Side-chain swaps in an antibody Fv against a PD1-like DNA-binding motif protein

The target is a predicted DNA-binding protein with a PD1-like DNA-binding motif from the TACK group, possibly a single domain of it: MRSFDLKRVHLLRVDQGKEVLSEILRVCDENNIKAAIIIGLGLLSRSKIAFFDIETQSYRYMNVEEPMELASLVGNVSLKEGKPFAHVHVVLGDGRRALAGHLVEGYVGGTVEITIFELEGELVRDIVSGGLVLLNV

The starting binder is an antibody Fv: VH: QVQLVQSGAEVKKPGASVKVSCKASTWTLAGFYINWMRQAPGQGLEWMGWIRTNDGKITYADKFQGRVTFTLDTSISTAYMELSRLRSDDTAVYYCARLFFDPLMDRDYWGQGTLVTVSS VL: DVVMTQSPLSLPVTLGQPASISCRSSQSLLKEEVESYLHWYLQKPGQSPQLLIYLVSLRASGVPDRFSGSGSGTDFTLKISRVEAEDVGVYYCMQDSYYPITFGQGTKLEIK

Co-folded model of the target and the binder:
């Protein structure tokens, strides 16, 4: 376990046609953000998510080609090999169903609003366990 | 860093068997698929199958069914591929690999390859 | 088995010029509503294959943005916007939507 002080809260609007993860990482890189918690909401025109399949004991990838509410975006930004890396999970909804998983990519369908809680110092992702690259905390 | 380190080159006669090892030098193999591929000289890549490290489940490519055996020794983080009744057209570089299937794993990990030469 | 057919098999390119490699599968790689599991690898001389593009269009970590992938169903393309000397090697497409996992024949990229 590691503790961090809050440094600064940033508000980011991601406009239609942009990819959410790329924009978060661009902003973090440009502002030298080396540790953050992120939350967000909005609308995605299309997305790709991944989820763990218990039966195959592996991750499955799903294209979501229809517009979906980005009801929840929760994640963190860390340094991986010296560059910003985002680990993000989402809940997508269309009024009838919800889809949840790791966000692989998401294109904004109207607007997405991201809050970046920048932490003091660095959060590094470099612990290798079972082939995964984990947070060093 | 994750590394897959394979055993050294082998020279075998037709009809013999070869056993290639693949050791994970920085982590255990639990919970993952180890794939085996081969590449004959001047040729492309050919998939031989995989073994799942957490429960030992195996899939062999049909072409190799009956001649290939995958095994694990989880105590030393090592996977093995044994190919029997060798023929000259089994001459190839044999690779083990952990292919990309996890969102937190952003690259494949391949062994360095093991040259197996089958000649009379 | 799903046959993966690459074109061209030999690709001489002038340094700094674009390159394009085609990969066609013998059947659609879209399995149910799941993404096409089509990947691109580069094998540099004397090295093991390395992942470039996964799931048709996503760049692996550390891969420059001059590499891009596209396609769907049975037709897939890898593009290099400006070829550099370090891009020399053999490019393979690979599918793992269906077993057995199968590779294309390879495309050897050379600087002419």

The site consists mostly of strands. It takes in K48, A50 and the stretch from E55 to N63, a group including K80, E81, F85, H87 and H102, and much of the segment from R125 to V133. Target residues have no prefix, while H: and L: mark the binder's heavy and light chains, each numbered sequentially.

None of these binders has been made or tested, so all structures and binding effects are predictions. Each design is compared with the baseline, the best variant so far. At first this is the starting Fv, which cannot be placed reliably on the target.

1. What does L:E35->H, in CDR-L1, do to the starting Fv? Result: It is a predicted loss, and glutamate stays. The swap removes a negative charge, but neither version has a trustworthy pose, so contacts cannot explain the difference.

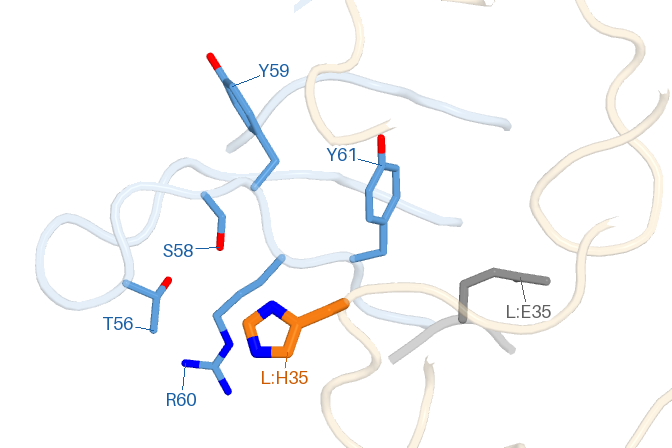
L:E35->H near T56, S58, Y59, R60 and Y61, with the old binder laid onto the new pose, the old side chain gray, the new one orange and target residues blue. Each close-up shows one of several predicted models, with close polar atoms joined by dashes; the text counts only contacts that most of the models share.

2. What about shortening another acid in that loop, L:E32->D? Result: This is expected to help, and the design becomes the baseline. The Fv now has a credible pose, in which L:D32 forms a salt bridge with R60. Since the charge is unchanged, the shorter side chain may simply position it better.

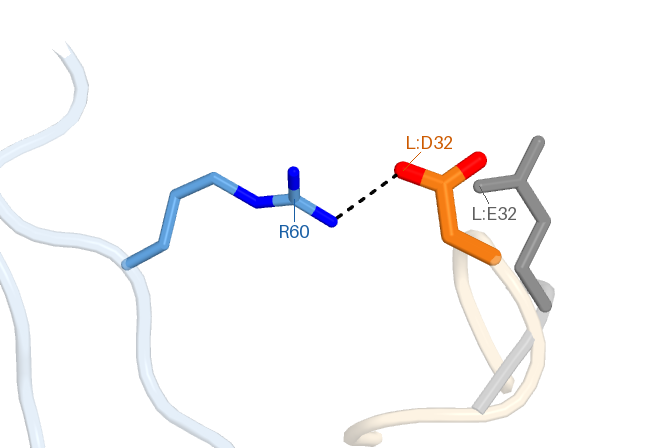
L:E32->D beside R60.

3. How does H:R52->T fare in CDR-H2? Result: The swap is expected to hurt and is dropped. H:R52 hydrogen-bonds to the backbone of T56 and rests against Q57, whereas with threonine the binder's placement becomes uncertain. Threonine is probably too short to span the same gap.

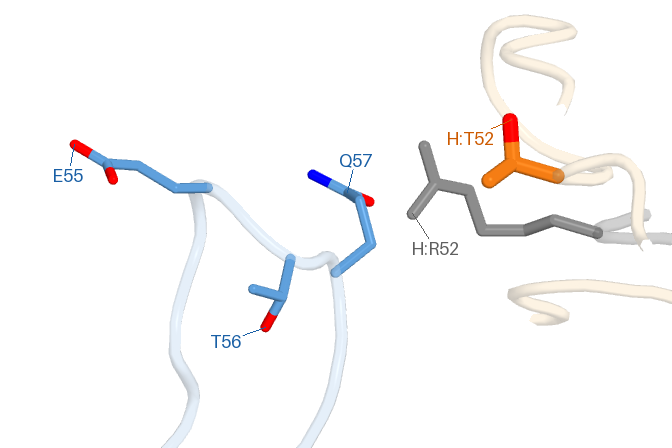
H:R52->T with E55, T56 and Q57.

4. What follows from H:D102->M in CDR-H3? Result: A large predicted loss leaves the baseline as it is. H:D102 lies against Y59 and L132, and the methionine design has no dependable pose. Those neighbours might seem to invite a hydrophobic residue, but the loop may need aspartate's small size or charge.

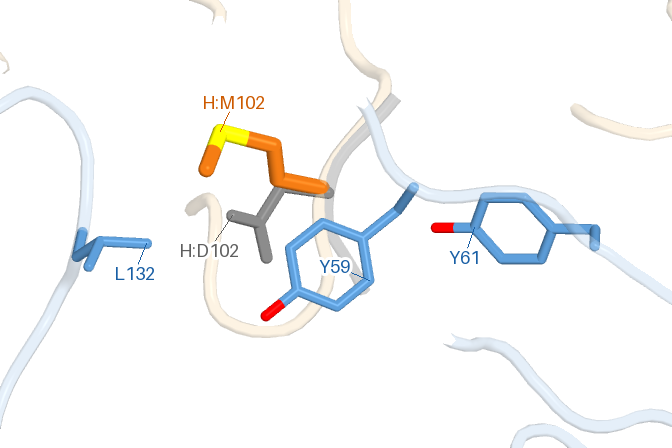
H:D102->M with Y59, Y61 and L132.

5. And what of H:F101->T, one position earlier? Result: It brings a predicted gain and is carried forward. Phenylalanine only grazes Y59 and Y61, while threonine sits against S58 and uses its backbone to hydrogen-bond to Y61. Nearby, H:P103 meets Y61, and H:L104 gains contact with H102 and a backbone hydrogen bond to K80. In exchange, H:L104 loses its backbone pairing with V133, H:D102 leaves L132 and H:V2 leaves G131. The smaller residue seems to let CDR-H3 settle differently.

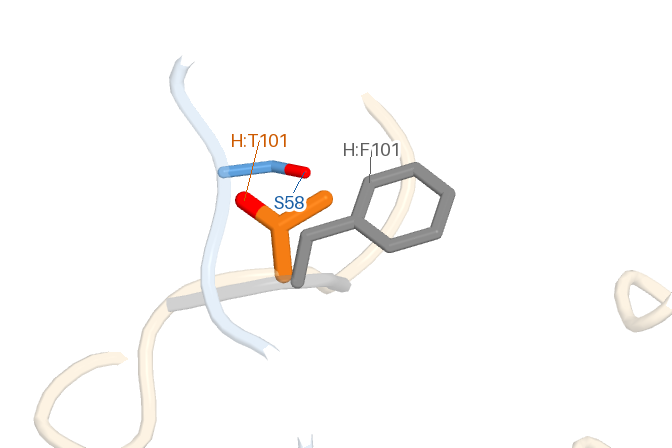
H:F101->T beside S58.

6. What happens when L:V34->D adds a charge to CDR-L1? Result: The predicted gain is large, making this the new baseline. Valine already touches M62 and pairs backbone to backbone with N63. Aspartate preserves both, and adds a salt bridge with R60 and further backbone hydrogen bonding to N63. It likely works by matching a nearby positive charge without disturbing the main chain.

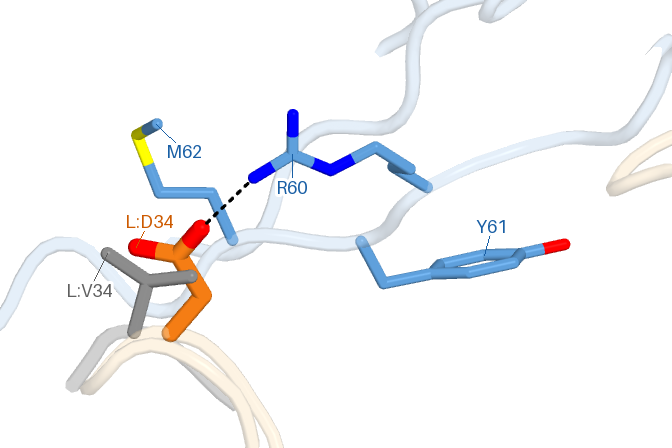
L:V34->D with R60, Y61 and M62.

7. How does the same loop respond to L:Y37->N? Result: This is expected to hurt badly, so tyrosine is retained. L:Y37 leans on Y61 and hydrogen-bonds to its backbone, but the shorter asparagine makes no lasting contact. Although L:E35 gains a backbone pairing with Y61, L:D32 loses R60, L:D34 loses M62 and H:R98 stops packing against G131. The tyrosine may hold the surrounding loop in place.

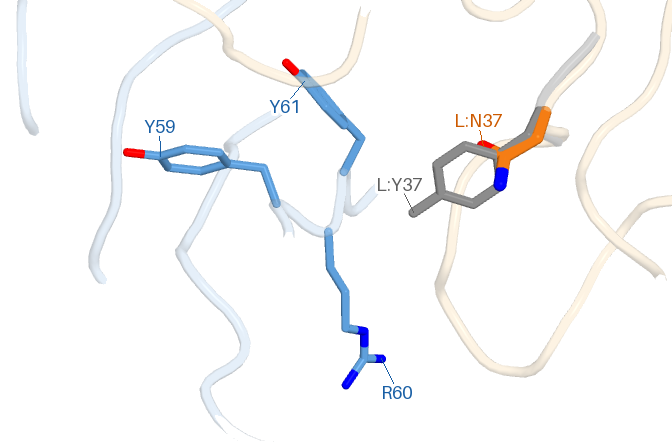
L:Y37->N with Y59, R60 and Y61.

8. What if L:Y37->M is combined with H:A30->T in CDR-H1? Result: The pair gives a large predicted loss, and neither swap is kept. Methionine still touches Y61 but lacks the hydrogen bond to its backbone. CDR-L1 rearranges: L:D32 loses R60, and L:D34 loses M62 and its backbone pairing with N63, while L:E33 and L:E35 pick up contacts along that strand. H:A30 only brushes L132, and threonine finds no steady partner. The resemblance to design 7 points to the missing tyrosine, though the swaps are not separated here.

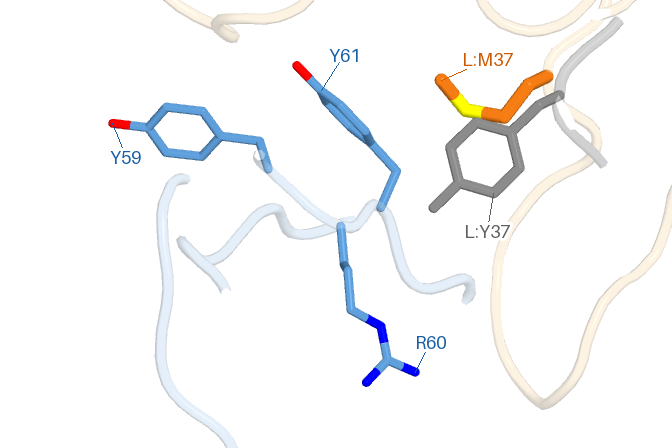
L:Y37->M with Y59, R60 and Y61.

9. What does an aromatic ring do in CDR-H3, through H:D102->Y? Result: It is expected to hurt a great deal, and aspartate remains. Tyrosine keeps the contact with Y59 and adds L132, while H:V2 reaches V128. However, the backbone hydrogen bonds from H:T101 to Y61 and from H:L104 to K80 disappear, as does the packing of H:L104 against V133. As with methionine, extra bulk or lost charge may unseat the loop.

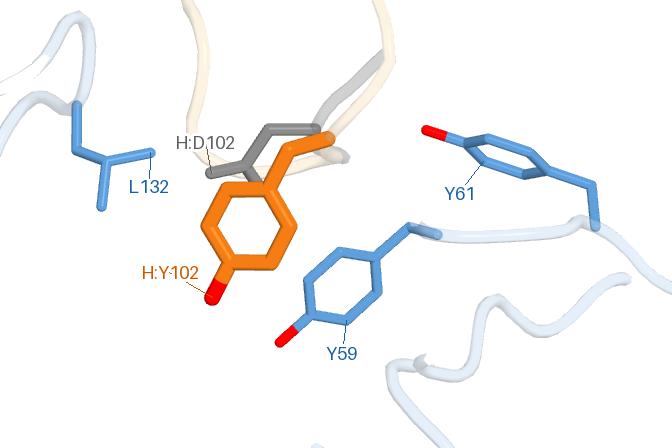
H:D102->Y with Y59, Y61 and L132.

10. How do H:T101->D and H:M105->D perform together in CDR-H3? Result: They yield a predicted gain, and both enter the baseline. By now H:T101 hydrogen-bonds to the backbone of Y59 and, through its own backbone, to Y61. Aspartate keeps these bonds and also nestles against S58 and Y59. H:M105 merely skims G131 and V133, whereas H:D105 rests on V133. The closer fit apparently outweighs the loss of the H:D106 salt bridge with K80 and of packing by H:F32 on G130 and H:R98 on G131. Neither swap can be credited alone.

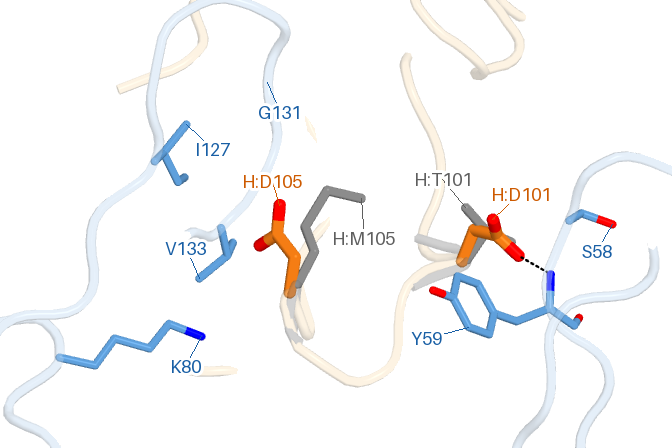
H:T101->D and H:M105->D with S58, Y59, K80, I127, G131 and V133.

11. What comes of restoring the starting residue with H:D101->F? Result: The predicted loss is large, so aspartate stays. Phenylalanine keeps the backbone hydrogen bond to Y61 and touches that residue, but gives up S58 and Y59, including the bond to the Y59 backbone. H:P103 also parts from A50. Together with design 5, this suggests that a small polar side chain suits the position.

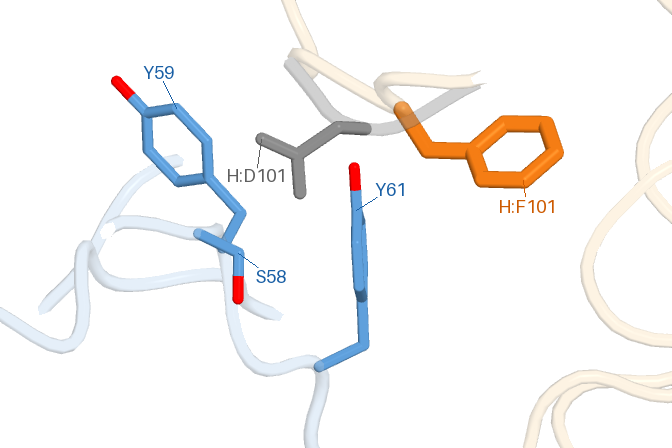
H:D101->F with S58, Y59 and Y61.

12. What is the effect of H:D106->E in CDR-H3 alongside L:D34->Y in CDR-L1? Result: The combination is expected to hurt and is set aside. Either acid at H:106 makes only glancing contact. L:Y34 lies against F51, R60 and M62 but lacks aspartate's salt bridge and its hydrogen bonds to N63. L:D32 loses R60 too, while L:E35 gains a backbone pairing with Y61. Lost charge pairing is a plausible cause, although neither swap is tried alone.

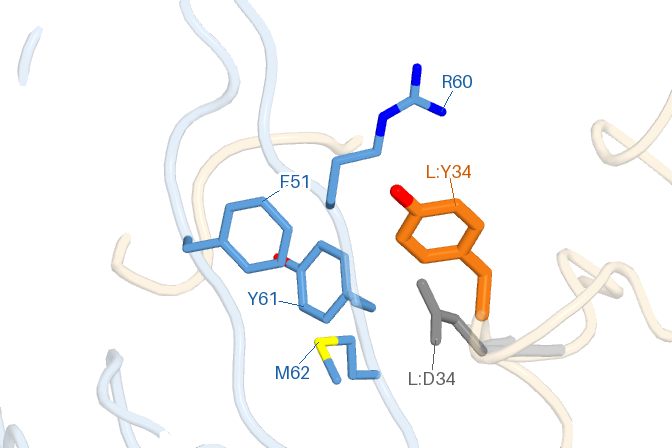
L:D34->Y with F51, R60, Y61 and M62.

13. Where do H:T26->G in CDR-H1 and H:N54->S in CDR-H2 lead? Result: Predicted binding is about the same, and the baseline stands. Glycine loses threonine's backbone pairing with G130 and G131, while serine hydrogen-bonds to Q57 as asparagine does. Unless the swaps offset each other, that backbone pairing seems to contribute little.

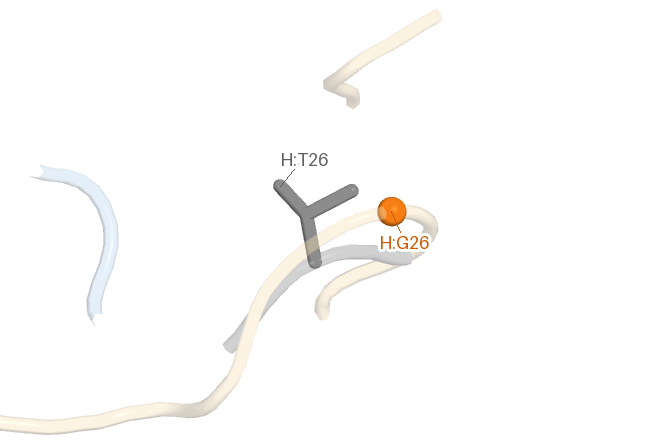
H:T26->G, with no target residue close enough to be drawn.

14. What if H:D101->G removes that CDR-H3 side chain altogether? Result: This is a predicted loss, and the swap is not adopted. The backbone hydrogen bond to Y61 survives, but the contacts with S58 and Y59 vanish, and H:R98 no longer bonds to the G131 backbone. Avoiding bulk therefore seems to be only part of aspartate's value, with its own contacts also counting.

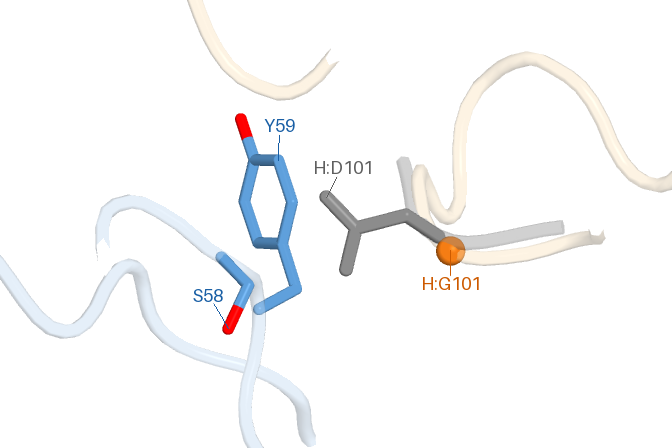
H:D101->G with S58 and Y59.

15. How does a hydrophobic swap in CDR-L1, L:E35->L, turn out? Result: It is expected to hurt severely, and glutamate is kept. L:E35 forms a salt bridge with K48, hydrogen-bonds to N63 and lies against Y61. Leucine touches Y61 and N63 but can make neither polar interaction. L:D34 also loses its backbone pairing with N63, and L:Y37 its packing against Y61. A need for negative charge here would also fit the histidine in design 1.

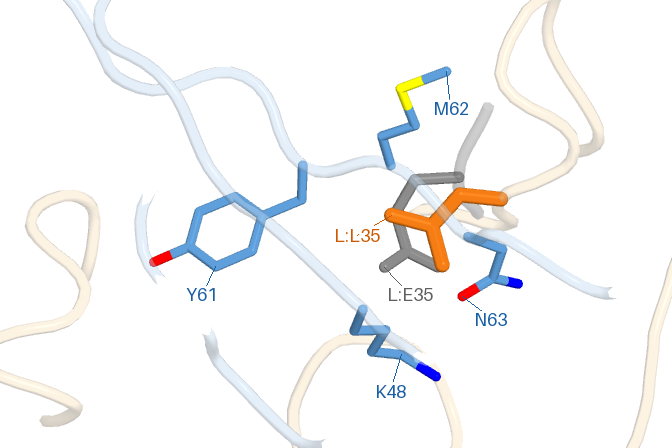
L:E35->L with K48, Y61, M62 and N63.

16. What about leucine in CDR-H1, with H:T26->L? Result: The prediction is essentially neutral, so threonine stays. Leucine keeps the backbone pairing with G130, loses that with G131 and settles against V128 and S129, while H:R98 gains packing against G131. As in design 13, contacts here change with little apparent consequence.

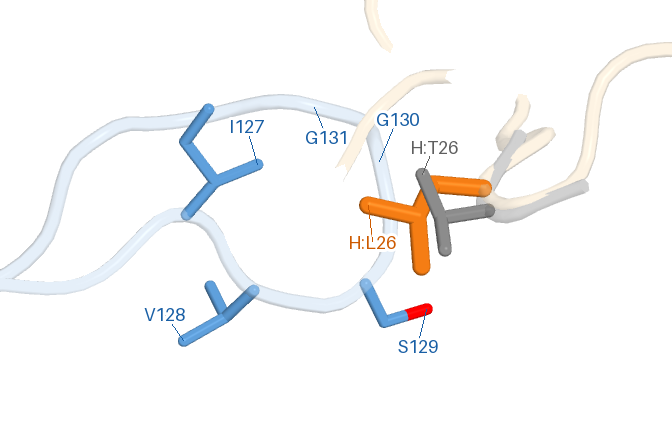
H:T26->L with I127, V128, S129, G130 and G131.

17. What does an added methyl group do in CDR-L3, through L:S97->T? Result: A predicted loss keeps serine in place. Neither residue is in steady contact with the target, though L:D34 loses a backbone hydrogen bond to N63. Direct contacts do not explain the outcome, which may reflect an indirect effect on CDR-L1.

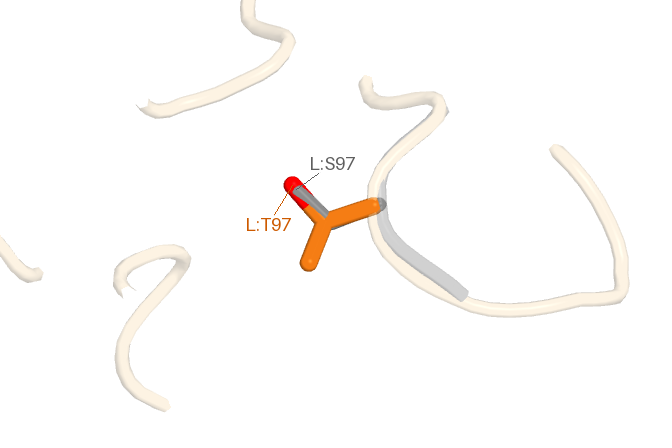
L:S97->T, with no target residue near enough to be shown.

The best variant overall is design 10, which carries L:E32->D, L:V34->D, H:F101->D and H:M105->D. It shows a large predicted gain over the start and has a confidently modelled interface.

Its sequence is: VH: QVQLVQSGAEVKKPGASVKVSCKASTWTLAGFYINWMRQAPGQGLEWMGWIRTNDGKITYADKFQGRVTFTLDTSISTAYMELSRLRSDDTAVYYCARLFDDPLDDRDYWGQGTLVTVSS VL: DVVMTQSPLSLPVTLGQPASISCRSSQSLLKDEDESYLHWYLQKPGQSPQLLIYLVSLRASGVPDRFSGSGSGTDFTLKISRVEAEDVGVYYCMQDSYYPITFGQGTKLEIK

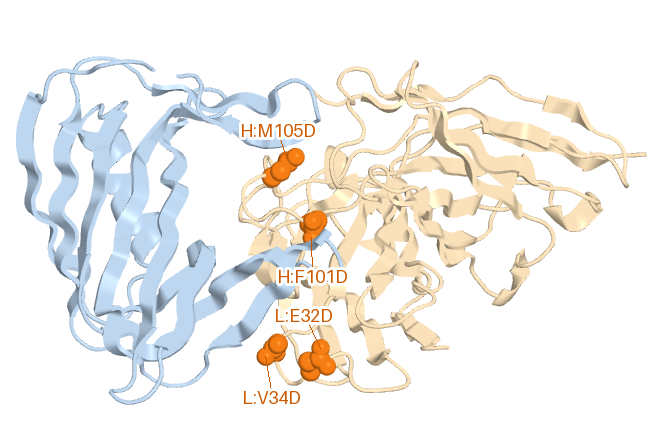
The whole final complex, with the target pale blue, the binder pale orange and the side chains that differ from the start as orange spheres.

What does this target want from a binder? The predictions favor gripping the strand from S58 to N63 with both CDR-L1 and CDR-H3. In CDR-L1 they favor aspartates at L:32 and L:34 facing R60, glutamate at L:35 for K48 and N63, and tyrosine at L:37 to pack against Y61 and bond to its backbone.

In CDR-H3 they favor a small polar side chain at H:101 and aspartate at H:102, with aspartate at H:105 supported only together with H:D101. H:P103 sits among A50, Y59, Y61 and H102, and H:L104 against F85, H87 and V133, though neither is varied here. In CDR-H2, the long arginine at H:52 reaches T56 and Q57, while H:26 in CDR-H1 appears tolerant.

The predictions argue against bulky residues at H:101 or H:102, glycine at H:101, threonine at H:52 or L:97, and trading the salt bridges and hydrogen bonds of CDR-L1 for hydrophobic contact alone.